Nanobody variants against dihydroorotate dehydrogenase

Target, dihydroorotate dehydrogenase (possibly a single domain): MKYRMVMYESNYIVVLVTVPNRDVGDEIARFLINDKLAACVNVINGLRSIYYWKGGVEEDNETLLIIKSRKDKLNDLIKSIRERHPYKVPEIIALPIIGGLTEYLEWINETLSRD

Starting nanobody (VHH): EVQLVESGGGVVQPGRSLRLSCAASGFTDDIHQMHWVRQAPGKGLEWIGWISKVHNTNYNPSLKSLVTISRDDSTNTLYLQMNSLRAEDTAIYYCARLEMYRLHVSEGYWGKGTLVTVSS

Backbone model:
């Protein structure tokens, strides 16, 4: 038996964003919270990024944002992040929250809906 | 057609402050991602910081406490405020519109630079 409520029914998302450093991350995070585009943003310094770039493997230190929000905010999130991000093509990817503590998910909705 | 023109350089005494300007013209889209970069004599380029079209800023961590970048959208002018200048801040200062792909700078438009000499 498959989990029928899994990915399709959640309106909640986690968005992952890589930024060059904590200061950029903090500024984006504060904007998203204040503009009610995110309920919570975790800013995680010390991210090691290992990736392929123009024929070689590169390694950098970056900062990760873990953004909790709703699916209906995603386009505005992407737009607002791009305007405040130094990279031309920043890493912005969204994942569905397939479930979680009901009270926490309700808190996300309430927070994003406040005046 | 695209022009970036820095001004405000010159000789300044140690400990003083200086504000550089960069006049931008000829861009067909909004000027939204602008950088300041400097080059001290005999050294490579050193990135100072960046400002977005919505005035979000980010700085080289080693210079963060010494500099402030701002912009005036009505005149398409970018500013670099530098405080407590030291001899090691002697450099040619450039404004630039650069494209960054992660931490890689791909291409861009550069001004001619303005020389700042910090000397008693």
């Amino acid at each position: 038996m498959k989990y029928r409520m899994v990915m399709y029914e959640s309106n909640y998302i986690v968005v992952l964003v890589t930024v060059p450093n904590r200061d950029v991350g903090d500024e984006i995070a504060r904007f998203l919270i204040n503009d009610k585009l995110a309920a919570c943003v975790n800013v995680i310094n010390g991210l090691r990024s290992i990736y392929y770039w123009k024929g070689g493997v590169e390694e950098d230190n970056e900062t990760l944002l873990i953004i909790k929000s709703r699916k209906d905010k995603l386009n505005d999130l992407i737009k607002s992040i791009r305007e405040r991000h130094p990279y031309k093509v920043p890493e912005i990817i969204a994942l569905p929250i397939i479930g979680g503590l009901t009270e926490y998910l309700e808190w996300i909705n309430e927070t994003l809906s406040r005046d | 057609e695209v022009q970036l023109v820095e001004s405000g350089g010159g000789v300044v005494q140690p400990g003083r402050s200086l504000r550089l300007s960069c006049a931008a013209s000829g861009f067909t889209d909004d000027i939204h991602q602008m950088h300041w970069v400097r080059q001290a004599p005999g050294k490579g380029l050193e990135w100072i910081g960046w400002i977005s079209k919505v005035h979000n800023t980010n700085y080289n961590p080693s210079l963060k406490s010494l500099v402030t970048i701002s912009r005036d959208d009505s005149t398409n002018t970018l500013y670099l405020q530098m405080n407590s200048l030291r001899a090691e801040d002697t450099a040619i200062y450039y404004c630039a519109r650069l494209e960054m792909y992660r931490l890689h700078v791909s291409e861009g438009y550069w001004g001619k630079g303005t020389l700042v000499t910090v000397s008693s």

The target site comprises a loop from His85 to Glu91, helical residues including Asp23, Glu27, Glu83 and Arg84, and strands bearing Tyr51, Trp53, Glu58, Asp60 and Glu62. In the starting nanobody, CDR1 and CDR2 face the helices and the beginning of the loop, while CDR3 lies across the loop and strands. Numbering is sequential along each chain and follows no antibody scheme. All structures and binding outcomes here come from computational prediction, and none has been measured experimentally.

Round 1. T57K in CDR2 is predicted to be neutral, and the starting design remains the running best. Threonine and lysine both only graze target Glu27, so the added positive charge forms no salt bridge.

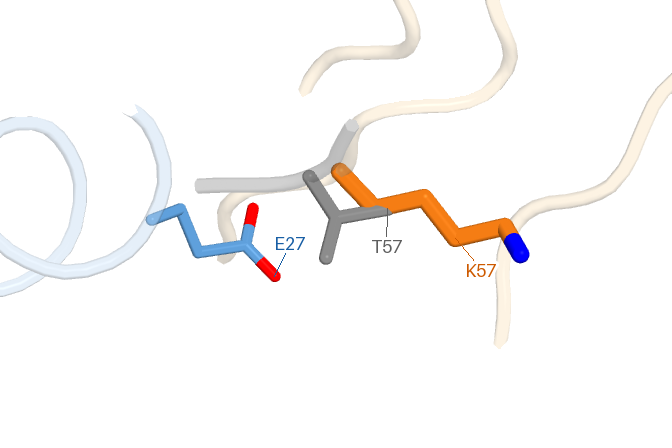
T57K beside target Glu27, with the old side chain in gray, the new one in orange and target residues in blue. Throughout, dashed lines are the polar contacts of just the one model drawn; some don't hold up in repeat predictions, and the text doesn't count them.

Round 2. N56D in CDR2 leaves predicted binding about the same and is not kept. Asn56 rests against target Glu27 and Arg84, whereas aspartate forms a salt bridge with Arg84. The new charge pair may simply offset the lost packing.

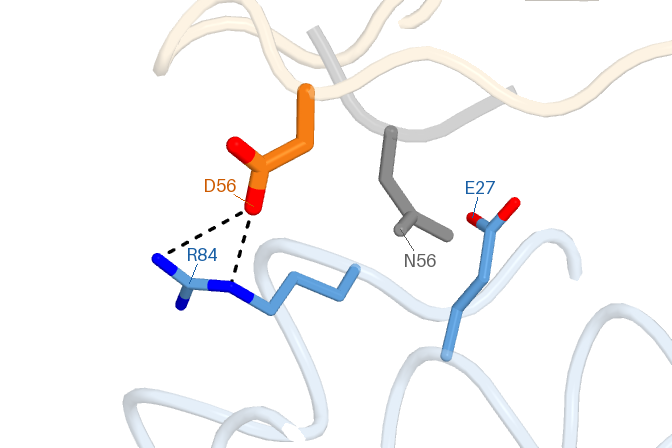
N56D with target Glu27 and Arg84.

Round 3. The CDR3 mutation H104N has little predicted effect and is set aside. Asparagine preserves the histidine's hydrogen bond to target Tyr51 and its contact with Trp53, but no longer packs against Tyr51 or Glu58. That extra ring packing appears dispensable.

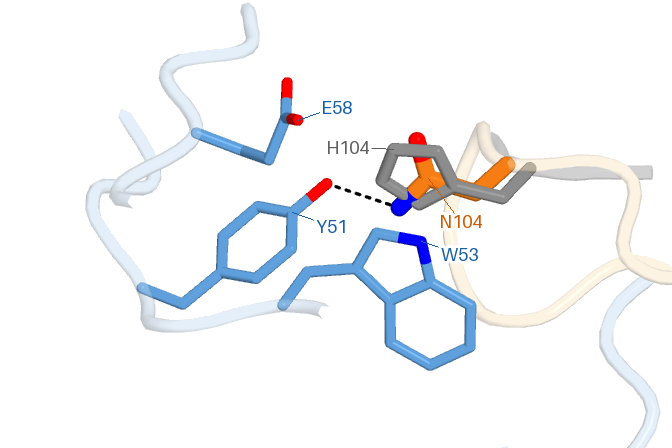
H104N with target Tyr51, Trp53 and Glu58.

Round 4. With Y101D in CDR3, the nanobody is predicted to bind more weakly, so tyrosine stays. Tyr101 lies against target Trp53, Lys88 and Val89, a surface that a short, charged side chain would probably cover poorly. The variant cannot be placed reliably on the target, leaving its contacts unknown.

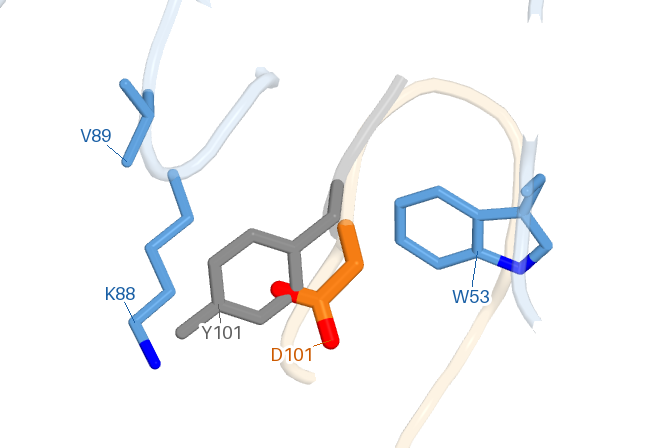
Y101D with target Trp53, Lys88 and Val89.

Round 5. W50Y in CDR2 is predicted to be neutral and is not carried forward. Tryptophan spans target Arg84, His85 and Pro86, while tyrosine retains only Pro86 of these. A smaller aromatic ring seems sufficient here.

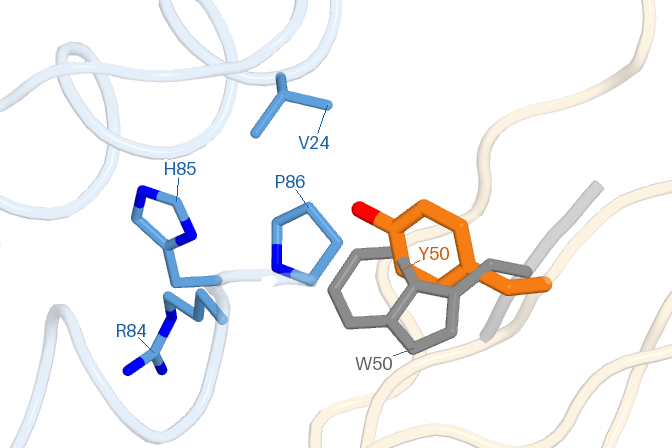
W50Y with target Val24, Arg84, His85 and Pro86.

Round 6. Predicted binding is essentially unchanged by T57A, and threonine is retained. Alanine gives up the marginal contact with target Glu27, and binder Asn56 stops packing against target Arg84. Together with T57K, this suggests that side chain 57 contributes little.

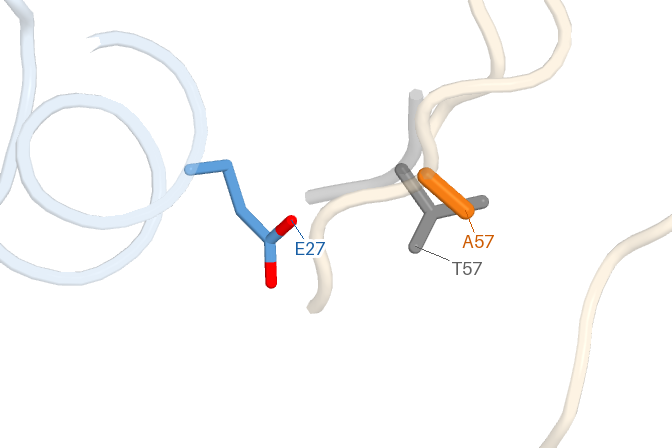
T57A with target Glu27.

Round 7. R102L in CDR3 is predicted to be deleterious and is rejected. Arg102 forms salt bridges with target Glu62 and Glu91, hydrogen-bonds to Ser49 and lies against Tyr51 and Tyr87. Leucine can supply neither the charge nor the hydrogen bond, a likely cause of the decline, although its modelled complex is too uncertain to interpret.

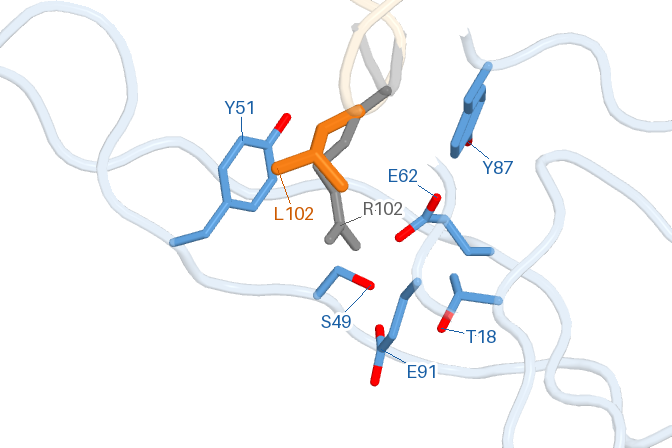
R102L with target Ser49, Tyr51, Glu62, Tyr87 and Glu91.

Round 8. The predicted effect of M100W in CDR3 is negative, so the starting design is still the running best. Met100 contacts target Pro86 and Tyr87, and its backbone hydrogen-bonds to that of Lys88. A rigid, bulky indole may not fit where flexible methionine does, but no dependable structure emerges to confirm this.

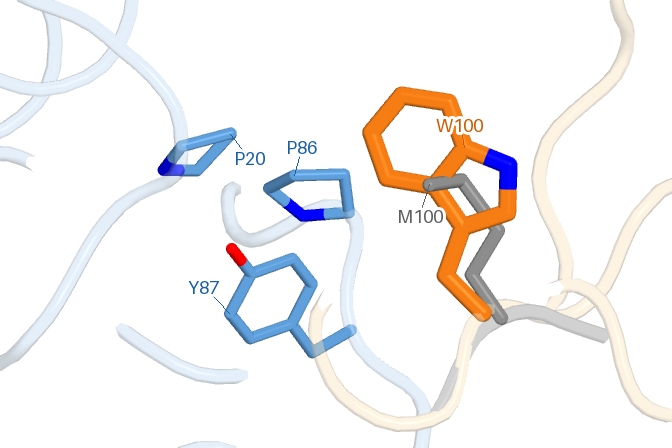
M100W with target Pro20, Pro86 and Tyr87.

Round 9. The CDR3 variant L103H is predicted to bind more tightly and becomes the running best. Leucine packs against target Pro20, Asp60 and Tyr87, whereas histidine hydrogen-bonds to Asp60, plausibly a better match for a carboxylate. Its neighbours also adjust. Binder Arg102 gains packing with target Asp60 and Glu62, Tyr101 exchanges target Lys88 for Tyr51, and Met100 loses its packing with target Pro86 and Tyr87.

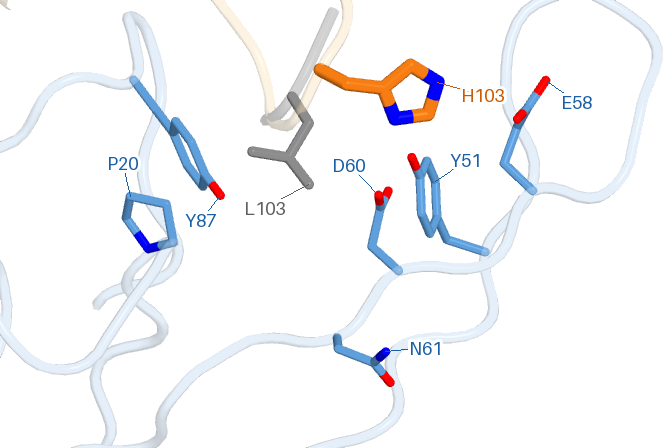
L103H with target Pro20, Tyr51, Glu58, Asp60 and Tyr87.

Round 10. Adding Q33L in CDR1 has a large positive predicted effect, and the double mutant becomes the running best. The glutamine's hydrogen bond to the backbone of target His85 gives way to leucine packing against Pro86, whose nonpolar ring probably suits an aliphatic partner. Binder Asn56 gains a hydrogen bond to the target Arg84 backbone and binder Asn58 recovers one to target Asn21, which may also help. Binder Trp50 loses contact with target His85.

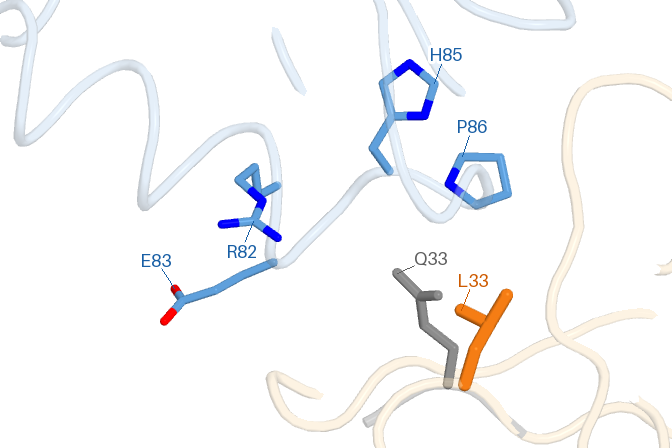
Q33L with target Arg82, Glu83, His85 and Pro86.

Round 11. S52L in CDR2 is predicted to be strongly beneficial and joins L103H and Q33L in the running best. Serine hydrogen-bonds to the backbone of target Glu83, while leucine lies against Arg84 and His85. Binder Met100 regains target Pro86 and Tyr87, and Tyr101 regains target Lys88. The added packing appears to outweigh losses in CDR2, where Asn56 gives up its hydrogen bond and packing with target Arg84, and Asn58 leaves target Val24.

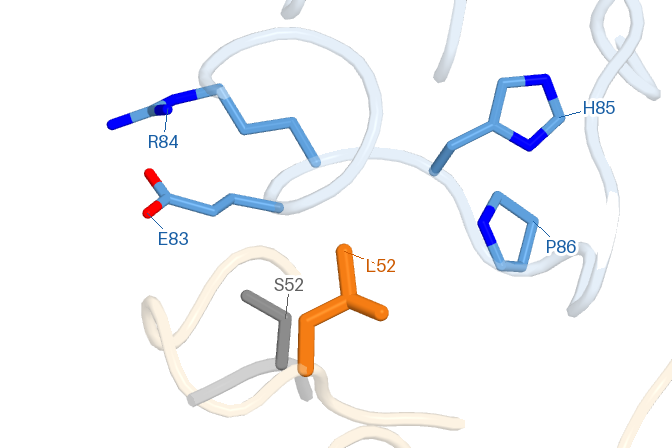
S52L with target Glu83, Arg84, His85 and Pro86.

Round 12. With V54D in CDR2, the nanobody is predicted to bind much more weakly, and the mutation is discarded. Valine sits against target Glu83 and Arg84. Aspartate instead forms a salt bridge with Arg84, and binder Asn56 gains packing with target Glu27. The salt bridge probably cannot repay the lost nonpolar contact and the cost of placing a carboxylate near Glu83.

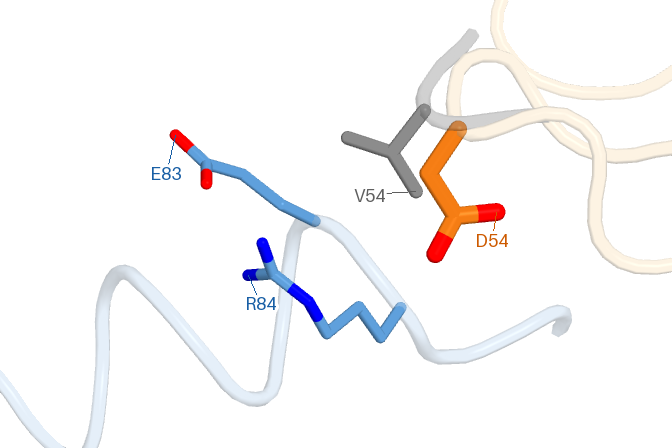
V54D with target Glu83 and Arg84.

Round 13. V54S is predicted to be deleterious, so valine stays. Serine replaces the valine's packing with a hydrogen bond to the target Glu83 backbone, and binder Leu52 gains contact with target Pro86. Because an uncharged replacement also falls short, nonpolar packing seems to matter in its own right at position 54.

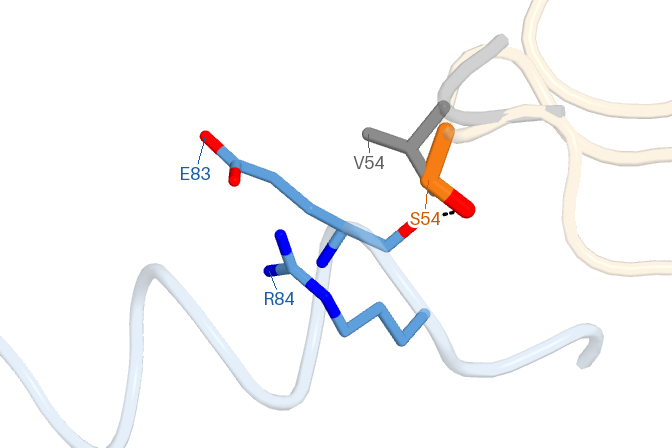
V54S with target Glu83 and Arg84.

Round 14. For Y101A in CDR3, the predicted effect is negative and the running best stands. Tyrosine contacts target Trp53 and Lys88, but alanine reaches only Trp53. Renewed contact between binder Asn58 and target Val24 does not compensate. As with Y101D, the likely cost is the loss of a broad aromatic surface.

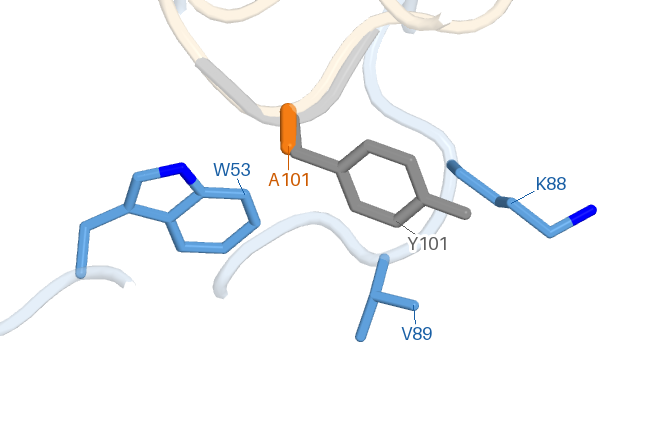
Y101A with target Trp53, Lys88 and Val89.

Round 15. H103N in CDR3 is predicted to be neutral, and histidine is kept. In the running best, His103 hydrogen-bonds to target Tyr51 and Asp60 and packs against Glu58 and Asp60. Asparagine retains only the Asp60 interactions, suggesting that this hydrogen bond is what distinguishes both residues from leucine.

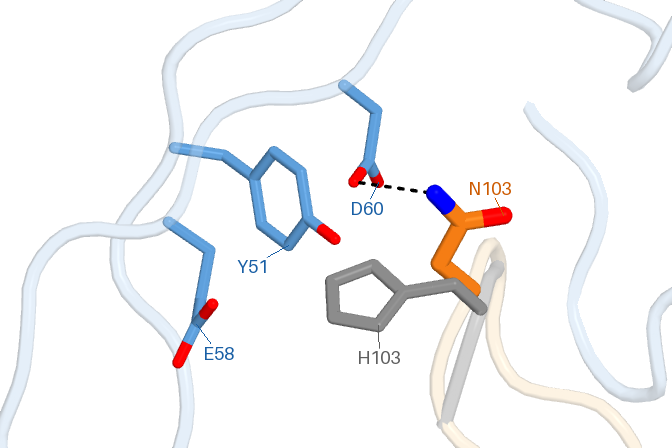
H103N with target Tyr51, Glu58 and Asp60.

Round 16. E99D in CDR3 makes no appreciable difference to predicted binding and is not adopted. Both acids lie against target Lys88 and form a salt bridge with it, so either length appears adequate. Binder His103 loses its hydrogen bond to target Tyr51, again without evident cost.

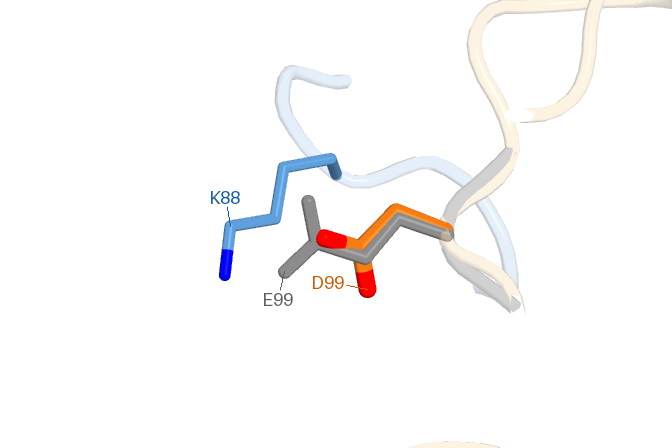
E99D with target Lys88.

Round 17. The CDR2 mutation L52Y is predicted to be strongly deleterious, and leucine is retained. Tyrosine keeps the contacts with target Arg84 and His85, adds Pro86, and hydrogen-bonds to the backbones of Glu83 and His85. Binder Tyr101 also gains target Val89. In CDR1, however, His32 loses its packing with target Glu83 and its hydrogen bond to the His85 backbone, and Leu33 loses target Pro86. The larger ring seems to win its contacts by displacing CDR1.

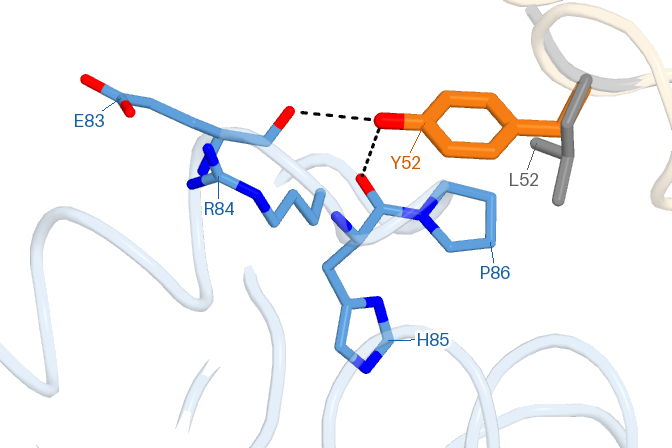
L52Y with target Glu83, Arg84, His85 and Pro86, the old binder superposed on the new pose.

Round 18. N56L in CDR2 is predicted to be neutral and is not kept. Asn56 now only brushes target Glu27 and Arg84, whereas leucine packs against both. The contacts do not explain why this brings no gain, although the position also tolerates aspartate.

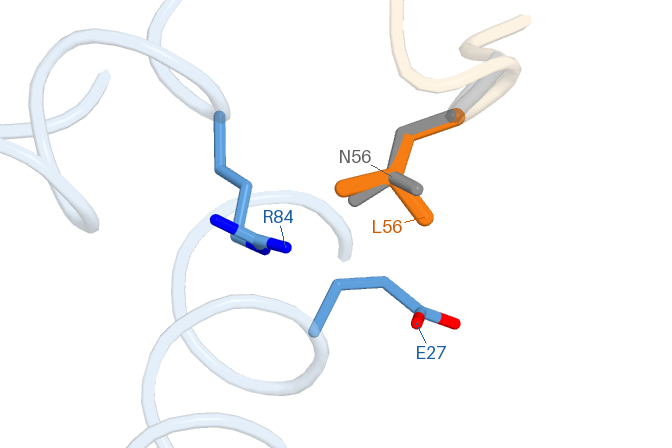
N56L with target Glu27 and Arg84.

The best design overall is that of round 11, carrying Q33L, S52L and L103H. It is predicted to bind much more tightly than the starting nanobody, and its interface is modelled with confidence.

Final nanobody: EVQLVESGGGVVQPGRSLRLSCAASGFTDDIHLMHWVRQAPGKGLEWIGWILKVHNTNYNPSLKSLVTISRDDSTNTLYLQMNSLRAEDTAIYYCARLEMYRHHVSEGYWGKGTLVTVSS

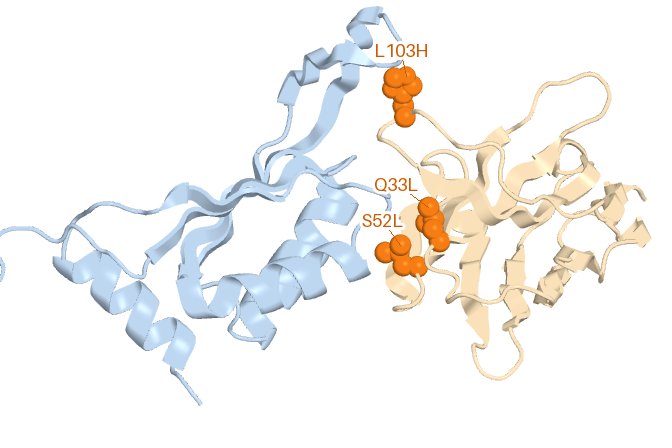
The whole final complex, with the target in pale blue, the binder in pale orange and side chains that differ from the start as orange spheres.

Along target Glu83 to Pro86, the predictions favor aliphatic side chains of moderate size: leucine at binder positions 33 and 52, and valine at 54. Each outranks the alternatives tried, even though these form hydrogen bonds or a salt bridge. In CDR3, the predictions favor polar partners for the target's acidic residues, with Arg102 pairing with Glu62 and Glu91, and histidine or asparagine at 103 hydrogen-bonding to Asp60. They also favor flexible Met100 against target Pro86 and Tyr87, and aromatic Tyr101 against target Trp53 and Lys88.

Binder positions 50, 56, 57, 99 and 104 accept the mutations tried without predicted gain. The changes to avoid, according to the predictions, are bulky aromatics at 52 or 100, a polar or especially an acidic residue at 54, a small side chain at 101, and loss of the arginine at 102.